A helical surface crowded with charged and polar side chains is a difficult thing to recognize, because every group a binder covers must be compensated for the water it loses. The site on bacterial large ribosomal subunit protein uL29 posed this problem, mixing glutamates, arginines, lysine and amides with scattered hydrocarbon patches.

Target sequence: MKNSEITALSAEDLQEKLNTEKANLQTMRFAHAISPLENPIKIRETKRLVARLSTEVRRRENEANS

The binder was an antibody Fv, numbered here sequentially along each chain.

Starting sequences: VH: EVQLLESGGGLVQPGGSLRLSCAASGFTLSNHRMSWVRQAPGKGLEWVSSIRADSGKTYYADSVKGRFTISRDNSKNTLYLQMNSLRAEDTAVYYCARGGHPGVVYTIPMAVWGQGTTVTVSS VL: QAVLTQPASLSASPGASASLTCTLRSGFDVGINSIYWYQQKPGSPPQYLLRYESDSIKQQGSGVPSRFSGSKDASANAGILLISGLQSEDEADYYCMISLNNVGVFGGGTKLTVL

In silico complex, binder last:
Amino acid sequence: MKNSEITALSAEDLQEKLNTEKANLQTMRFAHAISPLENPIKIRETKRLVARLSTEVRRRENEANS
Amino acid sequence: EVQLLESGGGLVQPGGSLRLSCAASGFTLSNHRMSWVRQAPGKGLEWVSSIRADSGKTYYADSVKGRFTISRDNSKNTLYLQMNSLRAEDTAVYYCARGGHPGVVYTIPMAVWGQGTTVTVSS
Amino acid sequence: QAVLTQPASLSASPGASASLTCTLRSGFDVGINSIYWYQQKPGSPPQYLLRYESDSIKQQGSGVPSRFSGSKDASANAGILLISGLQSEDEADYYCMISLNNVGVFGGGTKLTVL
């Protein structure tokens, strides 16, 4: 997912996407029996996406509070 | 000043219905996520339902799905909880709570709380 | 099995510190969840204290003293509320909460006694 796509999300869509990717990450941690080699790659990619979404949420919170 | 005032609690028989109200003042209700949280006597907190700002998307705890409906009337700045098919385990103090939303982003789902209204479901 | 587990009670002396734990069930990762903390005194509604996800993603509730702070113990899969410099008014029930896909989940609560 590109940074431009993240910054274009509405506040509700951004928060929902973040929540969904956090839930995906938890599921992947405990479902590794299906594809062990792909789970580590997907887990790292999902962790990075969660971090990027969280950064944008924080950026918008700081703007709303300033 | 920000205030939330719940009303509509009371004694009702199992299978009955009640409608709870939460009158909001000092802020525009539709700008915030709103939630209902209940607490059975001597027990802990249980989240019941939420409604998102603007979109109005609703969410329910499994224990109340299909029986309870959260709604709001923006012209009256009031949140509602319609409770149908009430059971003894629904006996609780019901709190309304506002998210900490300073505009369109919210990360604190329950920041400001009302004083609660008591629902007793008993034969 | 409960999603969040808190000890039922904890006692500590005035001036000491209390460390309140909130343990997530297997299948939930404390590292990626914001942990929300609430204080409730007898006869009163809960009050929001703080949220903690990481040192860079945290927020103190309005008017909440800095002696209340959050942290995590990753090895225990637990959120922690630290209350330092305990005062008699800190005697209360403390609840943790996480938000799961827009659904709130509370722990069972810890009764803190200050003796």

All structures and outcomes were computed, so each verdict reflected a prediction and no laboratory measurement. Each round was compared with the baseline, the best design up to that point, and only edits that improved on it were carried forward.

## Round 1: heavy-chain D54S

The heavy-chain D54S variant seemed, in the prediction, to bind about as strongly as the baseline. Asp54, in CDR-H2, had only grazed target Glu12, whereas serine made a backbone hydrogen bond with it. Heavy-chain Tyr106 and light-chain Asn101 gained packing on target Gln15 and Ala23 respectively, while heavy-chain Val105 left target Arg60. These exchanges brought no net advantage, and aspartate stayed.

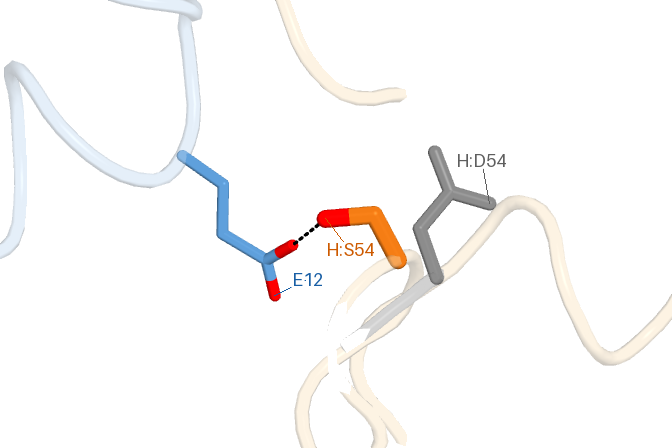
Heavy-chain D54S beside target Glu12, with the old binder laid onto the new pose, the old side chain gray, the new one orange and the target residue blue. Each close-up shows one of several predicted models, with close polar atoms joined by dashes; the text counts only contacts that most of the models share.

## Round 2: light-chain E53R

With light-chain E53R, the predicted affinity fell. Glu53, in CDR-L2, had formed a salt bridge with target Lys22, and the arginine variant could not be placed reliably on the target. Reversing the charge probably turned an attraction to the lysine into a repulsion.

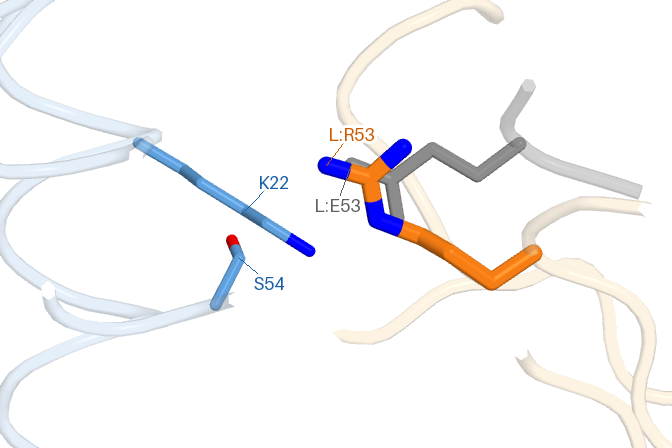
Light-chain E53R with target Lys22 and Ser54.

## Round 3: heavy-chain S55Y/light-chain I32H

Put simply, heavy-chain S55Y/light-chain I32H made the modelled binder stick less tightly. Ser55, in CDR-H2, had lain at the fringe of target Glu12. Ile32, in CDR-L1, had packed against target Lys22 and Gln26 and made a backbone hydrogen bond with the lysine. The variant had no dependable pose. Replacing that hydrocarbon with a polar ring was a plausible cost, but the bulky tyrosine could also have contributed.

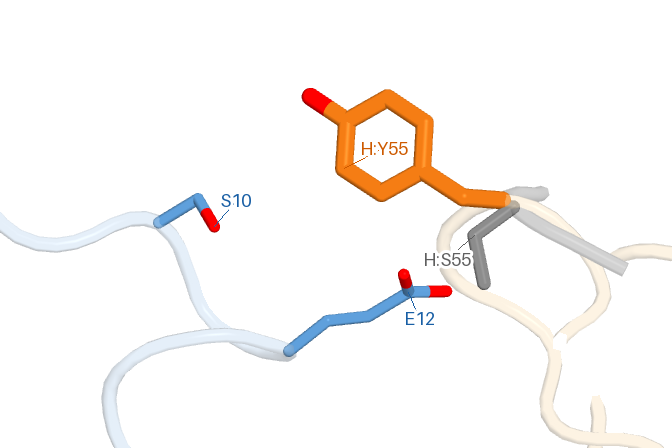
Heavy-chain S55Y near target Ser10 and Glu12, with the variant laid onto the earlier design's pose.

## Round 4: light-chain E53Y

The verdict on light-chain E53Y was much poorer predicted binding. The salt bridge from Glu53 to target Lys22 was again removed, and the pose was again uncertain. Since both a neutral ring and a cation had fared badly here, the position appeared to need its negative charge, although both replacements were also larger than glutamate.

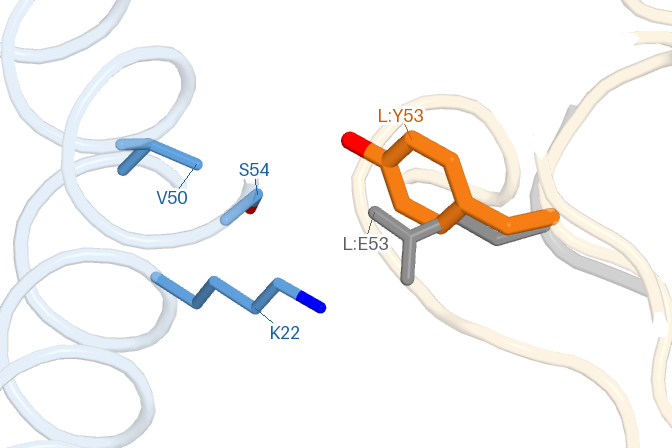
Light-chain E53Y near target Lys22, Val50 and Ser54, with the variant laid onto the earlier design's pose.

## Round 5: light-chain N102Q

When the binder carried light-chain N102Q, its computed affinity held steady. Asn102, in CDR-L3, had hydrogen-bonded to target Asn19; the longer glutamine rested against target Glu16 instead. Heavy-chain Asp54 gained packing on target Glu12, and heavy-chain Val105 lost its packing on target Arg60. The amide apparently traded one contact for another of similar worth, and the edit was not kept.

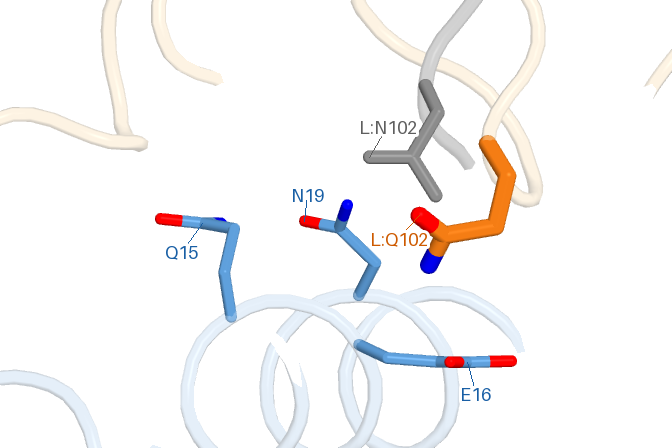
Light-chain N102Q with target Gln15, Glu16 and Asn19.

## Round 6: heavy-chain V104I

The heavy-chain V104I variant appeared in the model to bind about as well as the baseline. Val104, in CDR-H3, had just brushed target Ala11, while isoleucine, one carbon larger, lay against target Arg60 and Ala64. The added contact earned no clear benefit, so the starting design remained the baseline.

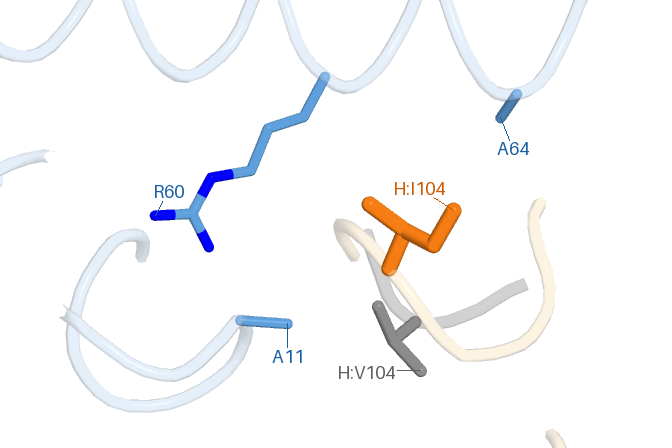
Heavy-chain V104I with target Ala11, Arg60 and Ala64.

## Round 7: light-chain N102I

With light-chain N102I, the predicted affinity rose. The hydrogen bond to target Asn19 gave way to packing against target Glu16. That glutamate also gained contact with heavy-chain Arg52 and lost its salt bridge to heavy-chain Lys57.

Glutamine had reached the same glutamate without benefit, which suggested that the kind of side chain mattered. A glutamate has methylene groups beneath its charged tip, and isoleucine can cover them without having to shed water from an amide of its own. The edit entered the baseline.

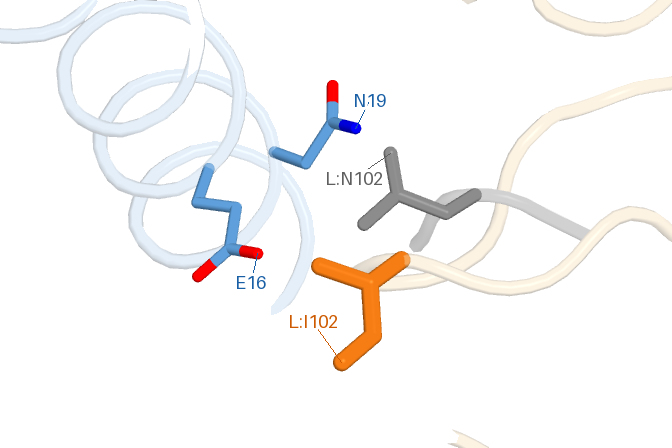
Light-chain N102I with target Glu16 and Asn19.

## Round 8: light-chain F28T/I102Y

In short, light-chain F28T/I102Y was predicted to make the binder hold far less tightly. Phe28, in CDR-L1, had leaned on target Gln26, and Ile102 on target Glu16. No trustworthy pose emerged for the variant. Threonine may have offered too little surface, or tyrosine too much bulk, but the two effects could not be separated.

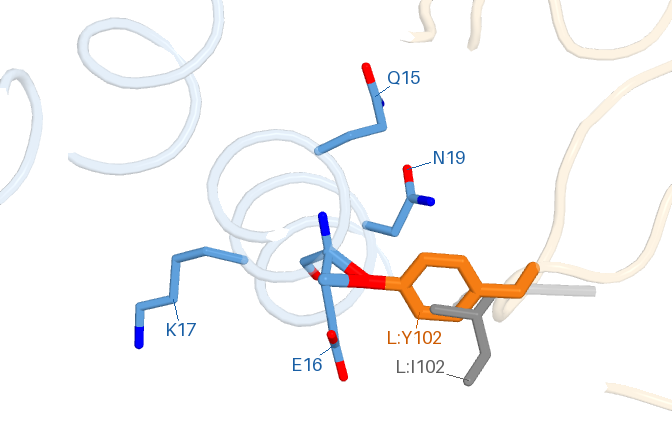
Light-chain I102Y with target Gln15, Glu16, Lys17 and Asn19.

## Round 9: light-chain N101G

The net result of light-chain N101G was essentially unchanged predicted binding. In this baseline, Asn101 of CDR-L3 only skimmed target Asn19, Thr20 and Ala23, and glycine did likewise. Heavy-chain Arg52 lost its salt bridge to target Glu12 and its packing on Glu16, and light-chain Ile32 slipped off target Leu25, all without evident cost. The baseline kept its asparagine.

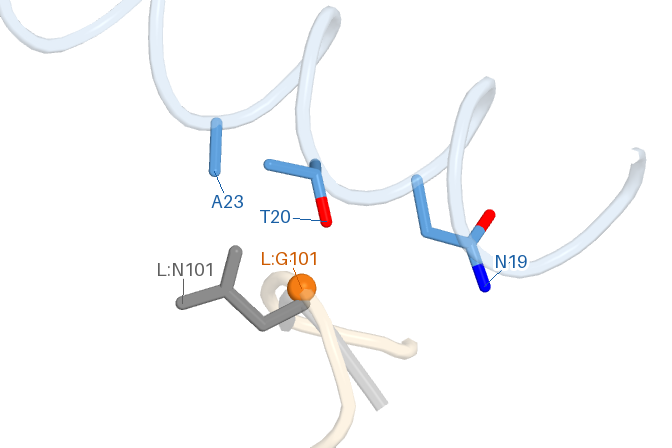
Light-chain N101G with target Asn19, Thr20 and Ala23.

## Round 10: light-chain S26G/D29E

When the binder carried light-chain S26G/D29E, its expected affinity fell. In CDR-L1, glycine gave up the faint contact of Ser26 with target Phe30. Glu29 preserved the salt bridge that Asp29 had made with target Arg29, but lost the backbone hydrogen bond with target Gln26, which also lost its bond to light-chain Asn33. Either the longer acid or the more flexible glycine may have disturbed this network, even though charge was conserved.

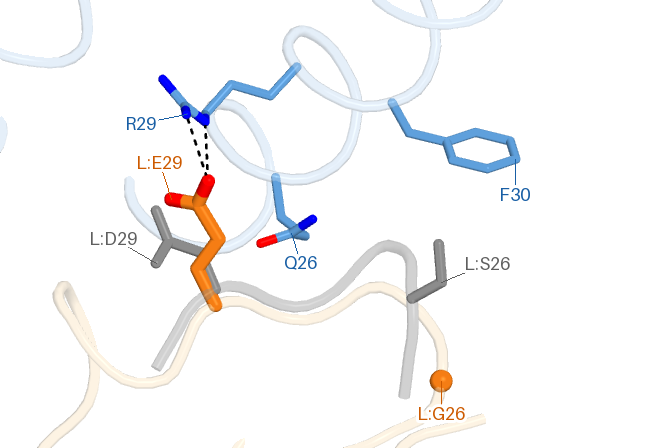
Light-chain S26G/D29E with target Gln26, Arg29 and Phe30.

## Round 11: light-chain F28L/I57D

The light-chain F28L/I57D variant seemed, by computation, to bind more strongly than the baseline. Leu28 touched target Gln26 more lightly than phenylalanine had. In CDR-L2, Ile57 had scarcely reached target Ser54 and Arg58, whereas aspartate settled against Arg58, though near the like charge of target Glu61. Heavy-chain Val104 and Val105 gained packing on target Arg60 and Glu61 respectively, and heavy-chain Arg52 lost its salt bridge to target Glu12.

An acid beside an arginine offered a plausible explanation, but neither edit was tested alone. Both were carried forward.

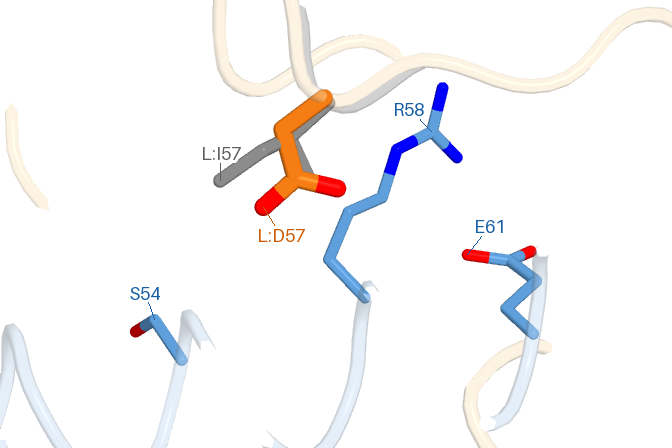
Light-chain I57D with target Ser54, Arg58 and Glu61.

## Round 12: light-chain N101G

With light-chain N101G on this newer baseline, the predicted affinity rose sharply. Here Asn101 had made a backbone hydrogen bond with target Asn19 and a hydrogen bond with Thr20, while glycine only grazed those residues and Ala23. Target Glu16 lost a salt bridge to heavy-chain Arg33 and packing with heavy-chain Arg52, and heavy-chain Val104 left target Arg60.

These losses did not explain the gain. Glycine may have eased a strained loop or spared the cost of burying an amide. The edit was kept, and the contrast with round 9 showed that its value depended on the surrounding sequence.

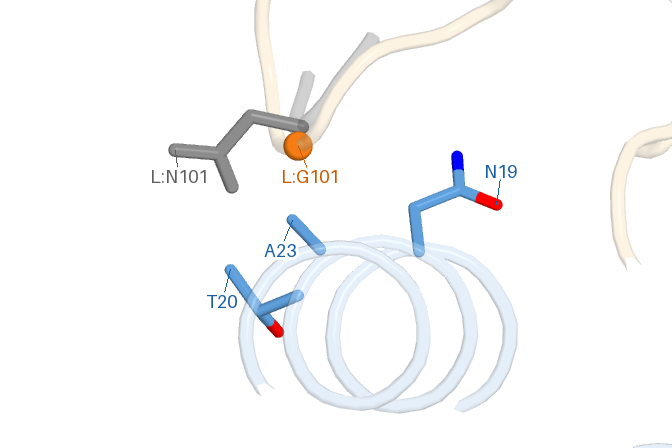
Light-chain N101G beside target Asn19, Thr20 and Ala23.

## Round 13: light-chain G101E

Put plainly, light-chain G101E made the modelled binder stick far less tightly. Where glycine had hardly met the target, glutamate formed a backbone hydrogen bond with target Asn19 and pressed on Ala23, while light-chain Leu28 lost its packing on target Gln26. As with asparagine in the previous round, more contact here accompanied a poorer result, perhaps because a polar side chain was costly so close to the helix.

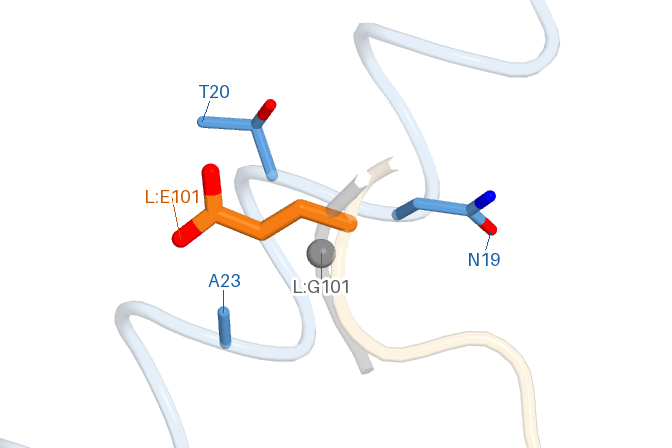
Light-chain G101E with target Asn19, Thr20 and Ala23.

## Round 14: light-chain G27V

The verdict on light-chain G27V was poorer predicted binding. Gly27, in CDR-L1, had made only glancing contact with target Gln26 and Phe30, and valine packed against the Phe30 ring. That seemingly suitable hydrophobic pairing did not account for the decline. A branched residue may have fitted poorly into a backbone shape that glycine adopted easily.

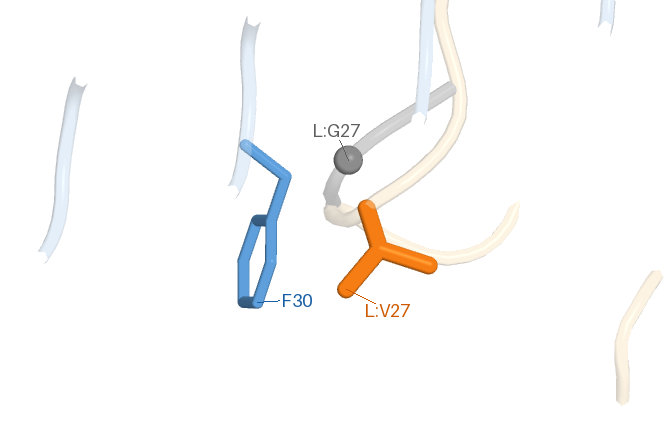
Light-chain G27V with target Phe30.

## Round 15: heavy-chain Y59W/light-chain G101E

When the binder carried heavy-chain Y59W/light-chain G101E, its computed affinity fell steeply. Tyr59, in CDR-H2, had hydrogen-bonded to target Glu16, whereas tryptophan merely lay against it. Glu101 again replaced glycine's light touch with a backbone hydrogen bond to target Asn19.

In the heavy chain, Arg52 gained a salt bridge to target Glu12 and packing on Glu16, and Val105 left target Arg60. Heavy-chain Asp54 lost both its hydrogen bond to target Ser10 and its closeness to the like-charged Asp13. Because G101E alone had caused a large decline, the effect of tryptophan remained unresolved.

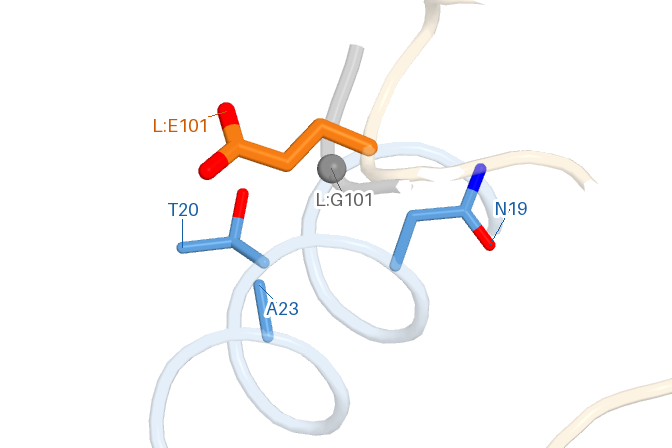
Light-chain G101E beside target Asn19, Thr20 and Ala23.

## What the predictions favored

The best design came from round 12 and carried light-chain F28L/I57D/N101G/N102I. It had a confidently modelled interface and was predicted to bind far more strongly than the start.

Final sequences: VH: EVQLLESGGGLVQPGGSLRLSCAASGFTLSNHRMSWVRQAPGKGLEWVSSIRADSGKTYYADSVKGRFTISRDNSKNTLYLQMNSLRAEDTAVYYCARGGHPGVVYTIPMAVWGQGTTVTVSS VL: QAVLTQPASLSASPGASASLTCTLRSGLDVGINSIYWYQQKPGSPPQYLLRYESDSDKQQGSGVPSRFSGSKDASANAGILLISGLQSEDEADYYCMISLGIVGVFGGGTKLTVL

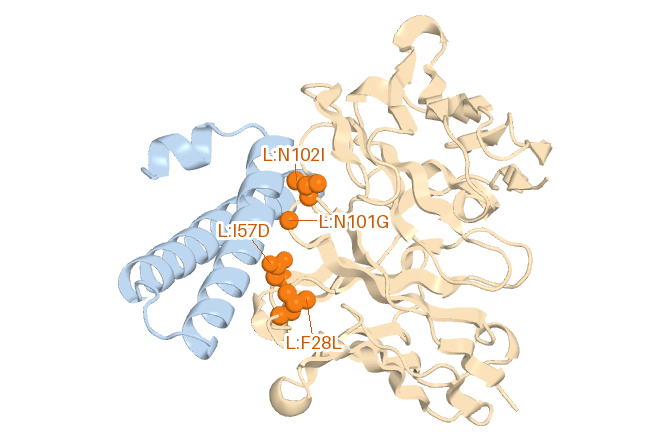
The whole final complex, with the target pale blue, the binder pale orange and the side chains that differ from the start as orange spheres.

The predictions favored a binder that answered the target's charges. The clearest case was light-chain Glu53 opposite target Lys22. Light-chain Asp29 and Asp57 met target Arg29 and Arg58, while light-chain Ile32 and Asn33 held target Gln26. Three positions that were never edited also carried the interface: heavy-chain Arg52 bridged target Asp13 and Glu16, and light-chain Arg51 and heavy-chain Thr107 engaged target Glu61.

Between these polar anchors, the light chain did best with a compact hydrocarbon at position 102, glycine at 27 and, once F28L/I57D was present, glycine at 101. The predictions argued against arginine or tyrosine at light-chain position 53, glutamate at 101 and valine at 27. Less certainly, since the edits came in pairs, they disfavored disturbing the hydrogen bonds around target Gln26 or placing rings at light-chain positions 32 and 102. On this surface, added contact alone was a poor guide to predicted affinity.